Designing a minibinder against competence protein ComK

The starting design is an 83-residue, largely helical minibinder that lays an extended loop along one strand of its target, competence protein ComK from Bacillales, and rests its fifth helix on the neighboring strands. All structures and outcomes here are computed, not measured.

Target sequence: MNTSMKHLKSYHVTNATYLLLPIKKDKQLHTLVFDKTGCLYVTQSPMRIINASCRQMGSSYQSAKELSKQYFGSNKHKLPIVVAINYGDPCVMFPLMSPKSPLNGWVSFNSLINIQDQEGQINVTFKNFLDSNLDIQYTSFCKQYVNAAMLHKHLTSKWTHLV

Starting binder: MLTEEERRAVRERRRRNPFLIDVDDPAVRRGRAAFRAEVERVGLEEAARSPAYRAFADVLFLQIGQVDGEERLLIAQELISLP

Folding the sequences together gives this model.
Amino acid sequence: MNTSMKHLKSYHVTNATYLLLPIKKDKQLHTLVFDKTGCLYVTQSPMRIINASCRQMGSSYQSAKELSKQYFGSNKHKLPIVVAINYGDPCVMFPLMSPKSPLNGWVSFNSLINIQDQEGQINVTFKNFLDSNLDIQYTSFCKQYVNAAMLHKHLTSKWTHLV
Amino acid sequence: MLTEEERRAVRERRRRNPFLIDVDDPAVRRGRAAFRAEVERVGLEEAARSPAYRAFADVLFLQIGQVDGEERLLIAQELISLP
């Protein structure tokens, strides 16, 4: 039986996406995607996946970022963005470090169910029991998660009924 | 196969790029080649129990920080299948 990860030329974020991590091979930047189906090797960079996802809903990464700046204020950094909408539910992703860095990773707000402080790193738990240790400060990650939660709430709140 | 100095070097590079999985890293390349050769020699199931797998997984997951053992083999298997 074939137990290999799938190799994909393209990927679009869905509500089943958990984590995008940069992977470099032969000086090419691709993505290791963790989602409901497992681990996928995608021959697109993390930012290309994010932008392609935004474009699939008629937007772009730049447009999604500008919308987030309008909500949070232009002086904030590492802002969450909406990268897709699945059956009326916005898929919100937030960056692990500066999104200007090609080596940045992306975390799904929608799929994250637990965050534990582990002395200088965090352990995060996603749906379907995937755990990951990330080298990021607990307070910083929690702030990013709260921003993602606020953005998601804004997009699904009663305010959308007035627009 | 990883020496103490190689472990230290991998950790230092990871600190600079904490989310990057760098297959071009010399320690990762060596481990990948050894595991691939073992898989070709004895097949995946037997290679997964070998010192070659343990050495490769060790360096790879110093980079990734992944804790789920079942996913570790799948990732290792994928990385040896790349050209």
């Amino acid at each position: 039986m074939n137990t290999s990860m799938k190799h994909l030329k393209s990927y679009h974020v869905t509500n089943a996406t958990y984590l995008l991590l940069p992977i470099k091979k032969d000086k090419q930047l691709h993505t290791l995607v963790f989602d409901k189906t497992g681990c996928l090797y995608v021959t697109q960079s993390p930012m290309r996946i994010i932008n392609a996802s935004c474009r699939q809903m008629g937007s772009s990464y730049q447009s999604a970022k500008e919308l987030s700046k309008q909500y949070f204020g232009s002086n904030k950094h590492k802002l969450p963005i909406v990268v897709a909408i699945n059956y009326g539910d916005p898929c919100v992703m937030f960056p692990l470090m500066s999104p200007k860095s090609p080596l940045n990773g992306w975390v799904s707000f929608n799929s994250l169910i637990n965050i534990q402080d582990q002395e200088g790193q965090i352990n995060v738990t996603f749906k379907n029991f995937l755990d990951s240790n990330l080298d990021i400060q607990y307070t910083s990650f929690c702030k990013q998660y709260v921003n993602a939660a606020m953005l998601h709430k804004h997009l699904t709140s009663k305010w959308t009924h007035l627009v | 196969m990883l020496t103490e100095e190689e472990r230290r070097a991998v950790r230092e590079r990871r600190r600079r790029n904490p989310f990057l999985i760098d297959v071009d890293d010399p320690a990762v390349r060596r481990g990948r080649a050894a595991f691939r050769a073992e898989v070709e020699r004895v097949g995946l199931e037997e290679a997964a129990r070998s010192p070659a797998y343990r050495a490769f997984a060790d360096v790879l997951f110093l980079q990734i920080g992944q804790v789920d053992g079942e996913e570790r083999l799948l990732i290792a298997q994928e990385l040896i299948s790349l050209p």

In the binder's loop, Ile21 and Val23 pair their backbone with target Pro22 and Lys24, while Phe19 and Leu20 cover nonpolar patches nearby. From the fifth helix, binder Ile75 lies on target Phe34 and Cys39, and binder Glu78 and Ser81 hydrogen-bond to target His7. Each round makes substitutions in the parent, the best design so far, and is judged against it.

Round 1 tries F19Q/L20F. Binder Phe19 rests on target Leu96, Met97 and Asp135, and binder Leu20 on target Pro22, Ile23 and Leu103. The prediction is that the pair greatly weakens binding, and the parent stays. No reliable pose emerges. Lost nonpolar surface at 19 or crowding at 20 could each be responsible.

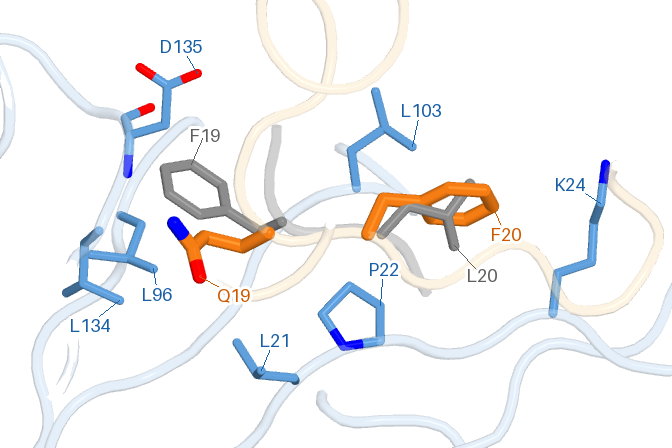
F19Q/L20F near target Pro22, Leu96, Leu103 and Asp135, with old side chains gray, new ones orange and target residues blue. Throughout, dashed lines are the polar contacts of just the one model drawn; the text goes by what most predictions agree on, which may be fewer bonds.

Round 2 tries Q66Y/E78Q. Binder Gln66, in a loop, only grazes target Asp131 and Ser132, while binder Glu78 contacts target Met5, His7 and Tyr41. The variant's predicted binding outperforms the parent's, and it becomes the new parent. Tyr66 lies against target Ser132 and forms a backbone hydrogen bond with Asn133. Gln78 keeps the bond to target His7 and adds one to the backbone of Cys39, plausibly because an amide can donate a hydrogen bond where a carboxylate cannot. Either substitution could supply the gain.

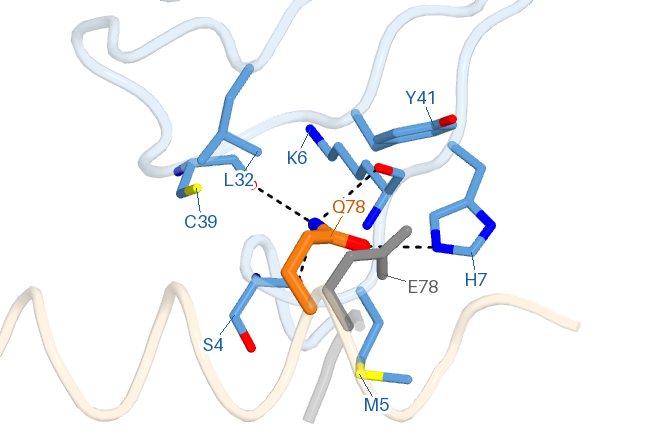
E78Q among target Met5, His7, Cys39 and Tyr41.

Round 3 tries P18N/E71T. Binder Pro18 brushes target Met97 and Asp135, and binder Glu71, on the fifth helix, leans on target Leu130. Per the model, the pair probably leaves recognition of the target intact, and it is not adopted. Asn18 settles on target Met97 and Leu103, and Thr71 adds target Phe34. Binder Asn17 loses target Leu103, so gains and losses may cancel.

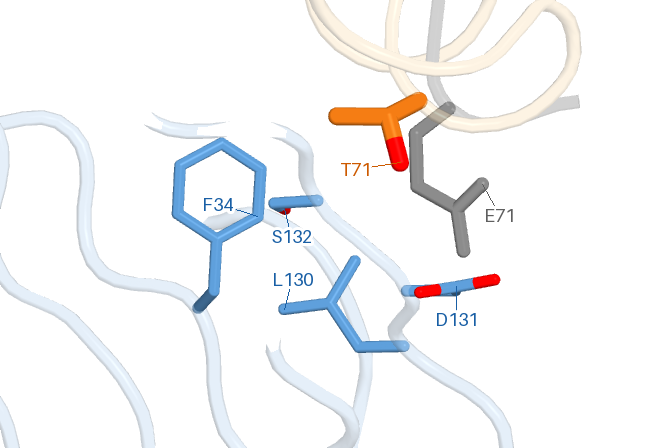
E71T beside target Phe34 and Leu130.

Round 4 tries L20E/L82M. Binder Leu20 covers target Pro22, Ile23 and Leu103, and binder Leu82, near the C-terminus, touches target His7, Lys25 and Tyr41. With these substitutions, the binder is predicted to bind much less readily, so both are dropped. The model cannot place it with confidence. A charge on a nonpolar patch is the likelier culprit, though Met82 is not tested alone.

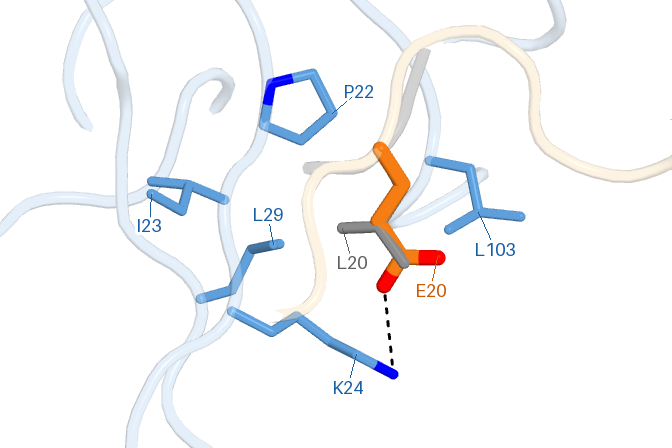
L20E near target Pro22, Ile23 and Leu103.

Round 5 tries F19Y/S81M. Binder Phe19 now contacts target Pro22, Leu96, Met97, Asp135 and Ile136, and binder Ser81 hydrogen-bonds to target His7. In the presence of the pair, modelled binding appears diminished, and the parent stands. Tyr19 gains a hydrogen bond to the backbone of target Asp135 but loses Ile136. Met81 gives up the bond to target His7 and lies on Met5. Both exchanges may be unfavorable.

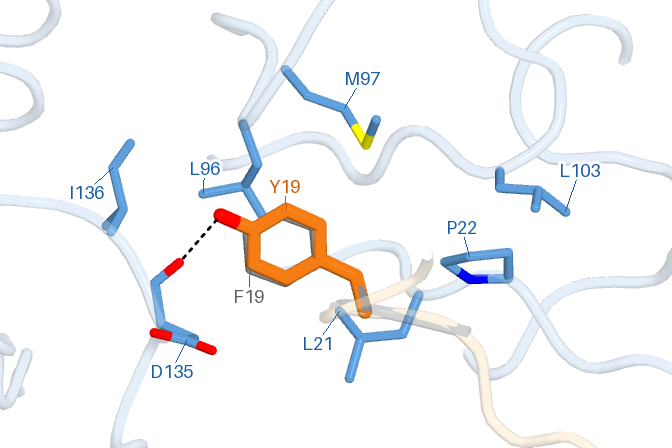
F19Y among target Pro22, Leu96, Met97, Asp135 and Ile136.

Round 6 tries F19Y/P83V. Binder Phe19 occupies the same pocket, and the terminal Pro83 hydrogen-bonds through its backbone to target Lys25. The expectation is that these substitutions weaken binding, and neither is kept. Val83 preserves that bond, while Tyr19 repeats its previous contacts. Two setbacks sharing tyrosine suggest that its hydroxyl fits this mostly nonpolar pocket poorly.

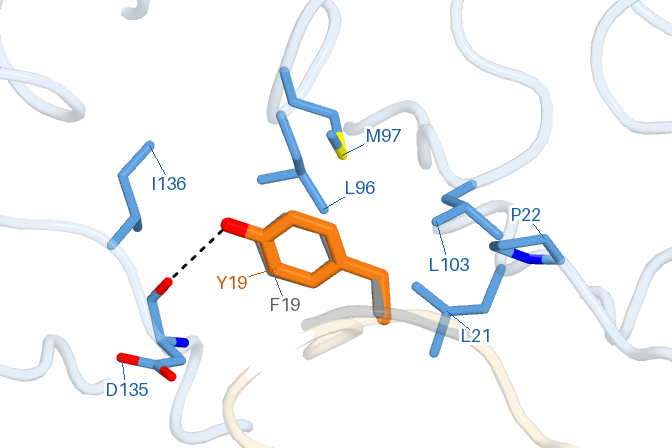
F19Y with target Leu96, Met97, Asp135 and Ile136.

Round 7 tries L20P/Y66F. Binder Leu20 sits on target Pro22, Ile23 and Leu103, and binder Tyr66 adjoins target Ser132 and Asn133. In predicted binding, the variant underperforms the parent and is set aside. Pro20 keeps leucine's partners and adds target Leu29, but binder Phe19 loses target Pro22, Leu96 and Met97. Phe66 moves to target Leu134 and Asp135, without the backbone bond to Asn133. Proline's constrained backbone may distort the loop, although the change at 66 could also contribute.

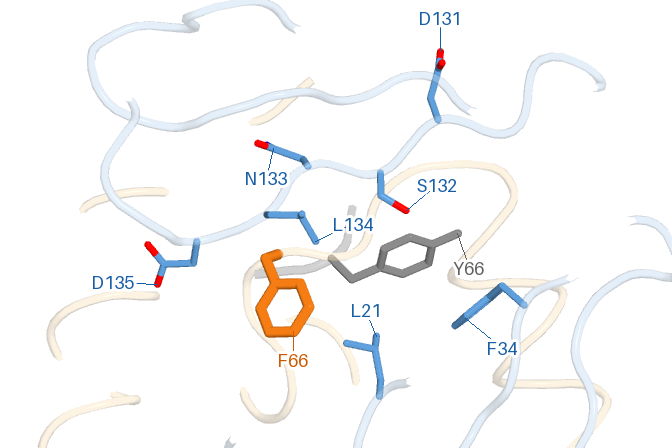
Y66F beside target Ser132, Asn133, Leu134 and Asp135.

Round 8 tries D68A/L79G. Binder Asp68, in a loop, has only marginal contact with target Asp131, as does binder Leu79 with target Ile23. Per the model, the pair probably impairs recognition severely, and the parent is retained. There is no dependable pose, and such light contacts do not explain the loss. Glycine may destabilize the fifth helix, or Asp68 may help shape the turn before it.

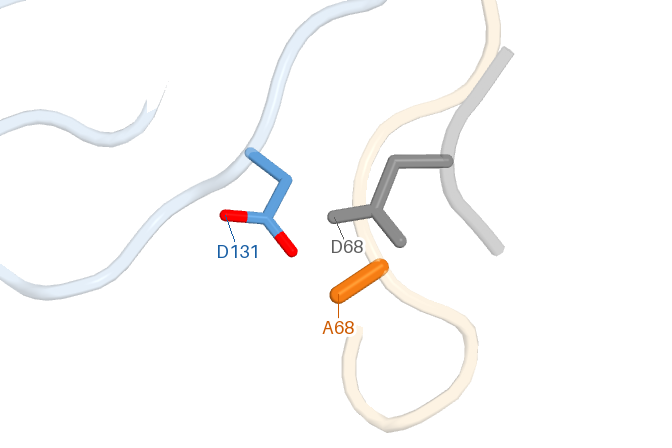
D68A near target Asp131.

Round 9 tries F19Q/L74F. Binder Phe19 fills the pocket by target Leu96 and Met97, while binder Leu74, on the fifth helix, scarcely reaches target Ser4. Carrying both, the binder is expected to bind far less readily, and they are discarded. Gln19 merely brushes target Leu103, and Phe74 skims target Cys39 and Leu130. Binder Ile21 loses its backbone bond to target Pro22 and its contact with Leu32. The loop seems to slip with little in compensation, and glutamine at 19 is suspect because round 1 shares it.

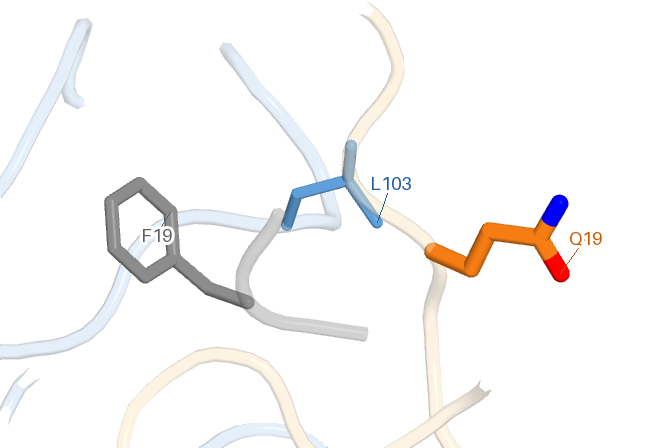
F19Q near target Leu103, with the old binder laid onto the new pose.

Round 10 tries L74Q/Q78V. Binder Leu74 is hardly engaged, whereas binder Gln78 hydrogen-bonds to target His7 and Cys39 and lies on Tyr41. With the pair present, computed binding appears enhanced, making this the new parent. Gln74 lightly touches target Gly38 and Cys39, and Val78 packs against target Cys39 and Tyr41. Nonpolar packing may make up for the lost hydrogen bonds, and glutamine may suit the more exposed position 74.

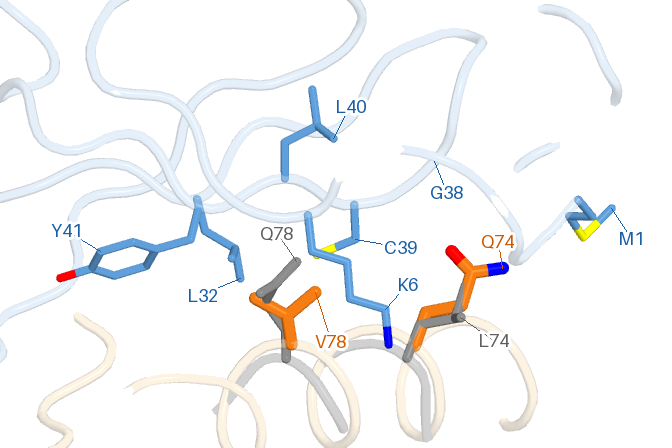
L74Q/Q78V near target Gly38, Cys39 and Tyr41.

Round 11 tries V23K/Q77E. Binder Val23 pairs its backbone with target Lys24 and lies against Ile23 and Lys25, while binder Gln77 has no lasting target contact. The prediction is that the pair sharply weakens binding, and the parent stays. No trustworthy pose is found. Lysine would replace a strand-favoring residue and bring positive charge close to the target's lysines, a plausible cause, though Glu77 cannot be cleared.

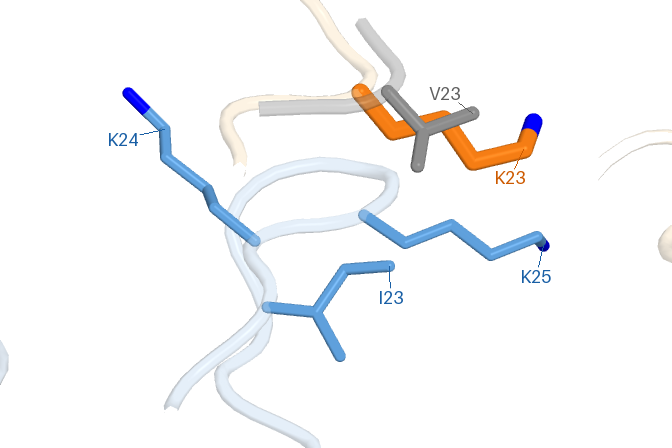
V23K beside target Ile23, Lys24 and Lys25.

Round 12 tries V10L/E71M. Binder Val10, in the first helix, makes no consistent contact with the target, and binder Glu71 touches target Leu130. The variant's modelled binding outperforms the parent's, and both substitutions are carried forward. Leu10 remains off the interface, while Met71 spreads over target Phe34, Leu130 and Ser132. A long, uncharged side chain probably covers this patch better than glutamate or the shorter threonine of round 3. Leu10 might also help by stabilizing its helix.

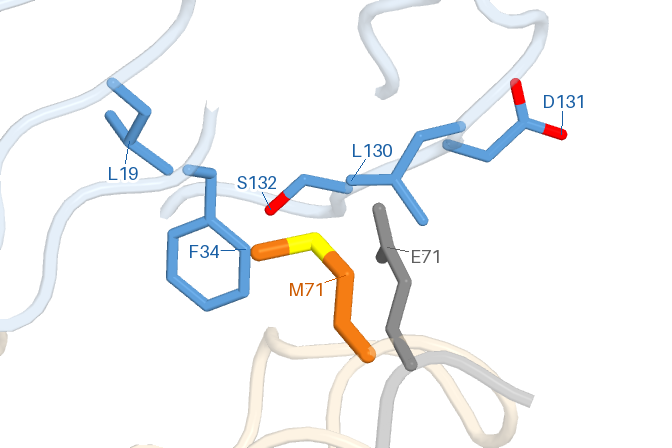
E71M among target Phe34, Leu130 and Ser132.

Round 13 tries N17H/V78Q. Binder Asn17 rests on target Leu103, and binder Val78 on target Cys39 and Tyr41. Per the model, recognition probably remains about the same, so the parent is kept. His17 retains target Leu103. Gln78 adds packing on target Met5 and Leu32, with hydrogen bonds to His7 and the backbone of Lys6 and Cys39. These bonds may only repay the cost of taking an amide out of water. The tie also hints that Gln74 contributed to the gain in round 10.

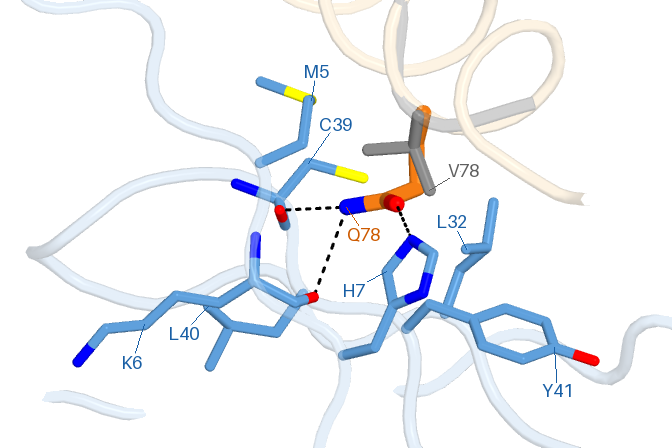
V78Q among target Lys6, His7, Cys39 and Tyr41.

Round 14 tries N17W/F19M. Binder Asn17 touches target Leu103, and binder Phe19 contacts target Pro22, Leu96, Met97 and Ile136. So substituted, the binder is predicted to bind less readily, and the parent stands. Trp17 finds no further partner, while Met19 gains target Leu21 but loses Met97. Flexible methionine may fill the pocket less well than a flat ring, or tryptophan may be too bulky for the loop.

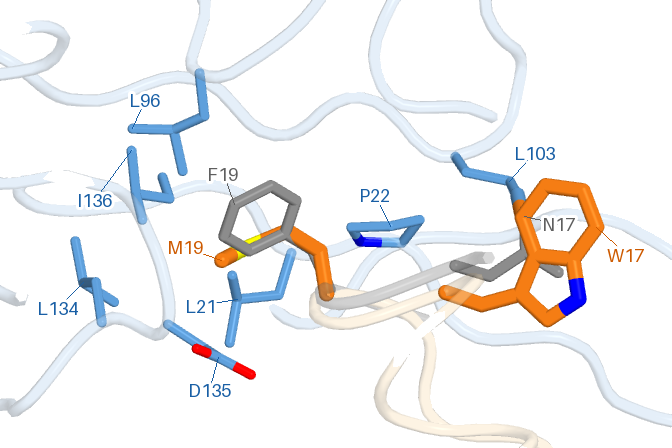
N17W/F19M near target Leu21, Pro22, Leu96, Leu103 and Ile136.

Round 15 tries I21L/V67A. Binder Ile21 pairs its backbone with target Pro22 and Lys24 and packs against Ile23 and Leu32. Binder Val67 just brushes target Ser132 and Asn133. In the presence of both, predicted binding appears greatly diminished, and neither is kept. The pose becomes uncertain. Isoleucine's branching next to the backbone favors an extended chain, so even leucine may loosen the strand pairing, though Ala67 could share the blame.

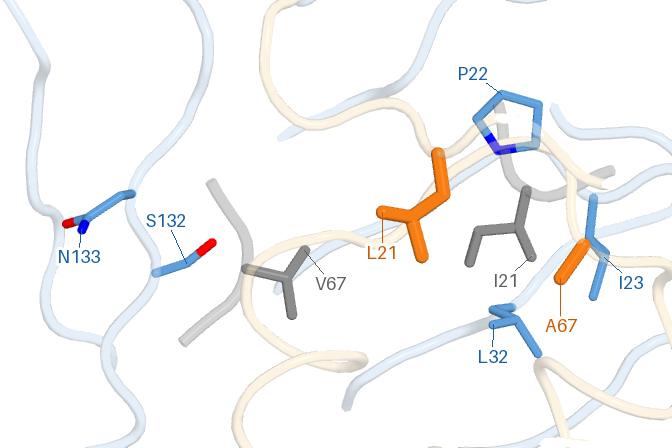
I21L/V67A near target Ile23, Leu32, Ser132 and Asn133, with the variant laid onto the earlier design's pose.

Round 16 tries D68N/L79F. Binder Asp68 now lies against the like-charged target Asp131, and binder Leu79 only grazes target Ile23. The expectation is that the pair weakens binding, and it is dropped. Asn68 removes the like-charge pairing but hardly touches the target. Phe79 reaches target Ile23 and Leu32, while binder Ile75 loses Leu32 and binder Glu70 loses target Leu130. The larger ring may nudge the helix, or, as suggested in round 8, aspartate may support the turn.

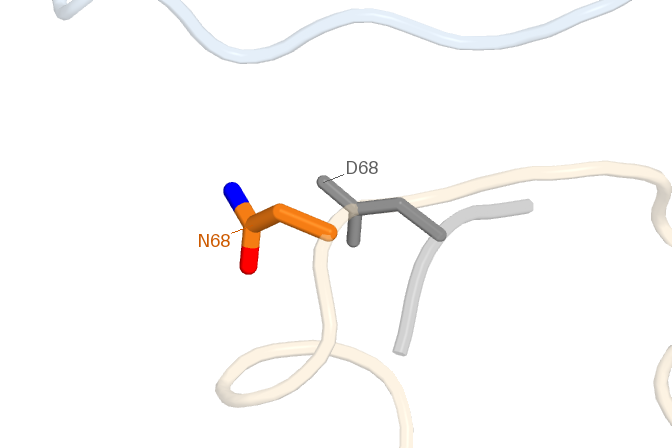
D68N, with the old binder laid onto the new pose and no target residue close enough to be drawn.

Round 17 tries F19S/L20I. Binder Phe19 sits among target Pro22, Leu96, Met97 and Ile136, and binder Leu20 covers target Pro22, Ile23 and Leu103. The variant's computed binding parallels the parent's, and the parent remains. Ser19 leaves the pocket, but Ile20 adds target Lys24, binder Pro18 settles on target Met97 and Leu103, and binder Arg15 forms a salt bridge with target Asp135. Binder Ile21 loses the same contacts as in round 9, so the new ones may be what compensates here. The ring at 19 thus seems dispensable in at least one arrangement.

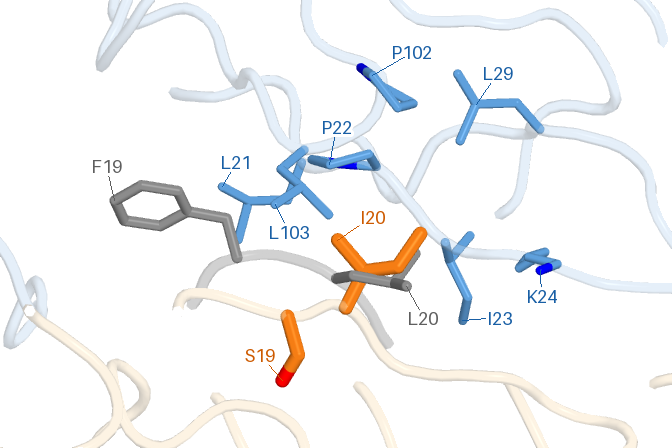
F19S/L20I near target Pro22, Ile23, Lys24 and Leu103.

Round 18 tries D24W/Q77D. Binder Asp24 hydrogen-bonds to the backbone of target Asp26 and Lys27, despite the nearby charge of Asp26, and binder Gln77 brushes target Lys6. Per the model, the pair probably impairs recognition heavily, and it is not adopted. Trp24 hydrogen-bonds to target Asp26 but loses the bonds to the backbone, and Asp77 forms a salt bridge with target Lys6. Aspartate's grip on the target loop likely matters more than the new bridge, although round 11 also fares badly with an acid at 77.

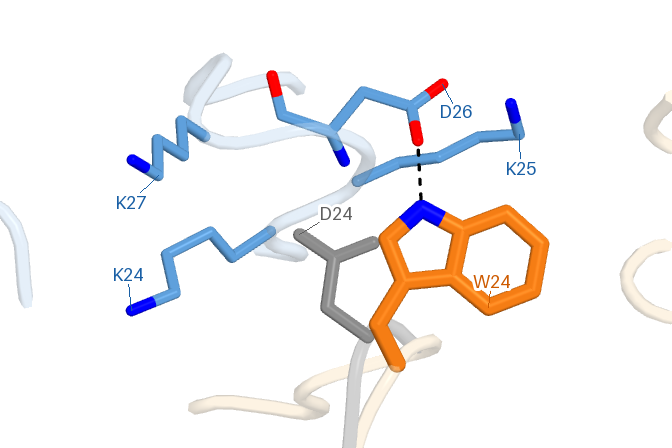
D24W beside target Lys25, Asp26 and Lys27.

The best design overall comes from round 12 and carries V10L/Q66Y/E71M/L74Q/E78V. Its modelled interface is confident, and it is predicted to bind far better than the starting design.

Final binder: MLTEEERRALRERRRRNPFLIDVDDPAVRRGRAAFRAEVERVGLEEAARSPAYRAFADVLFLQIGYVDGEMRLQIAQVLISLP

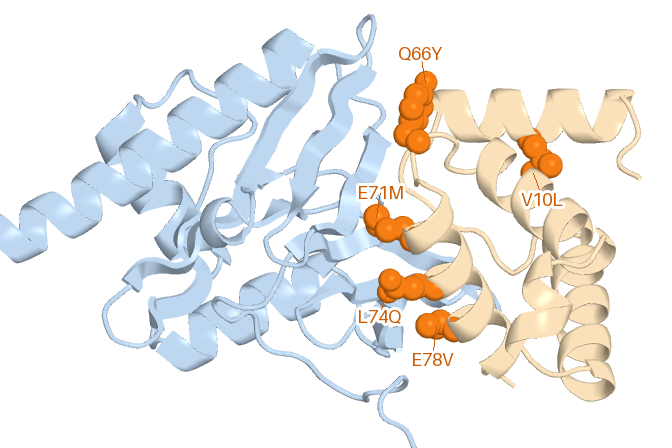
The final complex, with the target pale blue, the binder pale orange and side chains that differ from the start shown as orange spheres.

The predictions favor a binder that pairs an extended loop with the target strand around Pro22 to Lys24. That loop does best with branched nonpolar residues, leucine or isoleucine at 20, isoleucine at 21 and valine at 23, followed by Asp24 to hold the backbone of target Asp26 and Lys27. Phenylalanine at 19 suits the pocket of target Leu96, Met97 and Ile136, though serine is tolerated alongside Ile20.

Elsewhere on the binder, they favor Tyr66 along target Asn133 to Asp135, and nonpolar Met71 and Ile75 over the patch of target Leu32, Phe34 and Leu130. Binder Gln74 hydrogen-bonds to the backbone of target Cys39 in the final model, and an uncharged valine or glutamine at 78 covers target Cys39 and Tyr41. Binder Ser81 and Leu82 complete the interface at target His7 and Lys25.

The predictions argue against charge at binder positions 20 and 23, proline or phenylalanine at 20, glutamine or tyrosine at 19, tryptophan at 24, acids at 77, and the replacements tried for Asp68 and Leu79. Every substitution comes paired with another, so these preferences are inferences, and an added contact alone is a poor guide to predicted binding.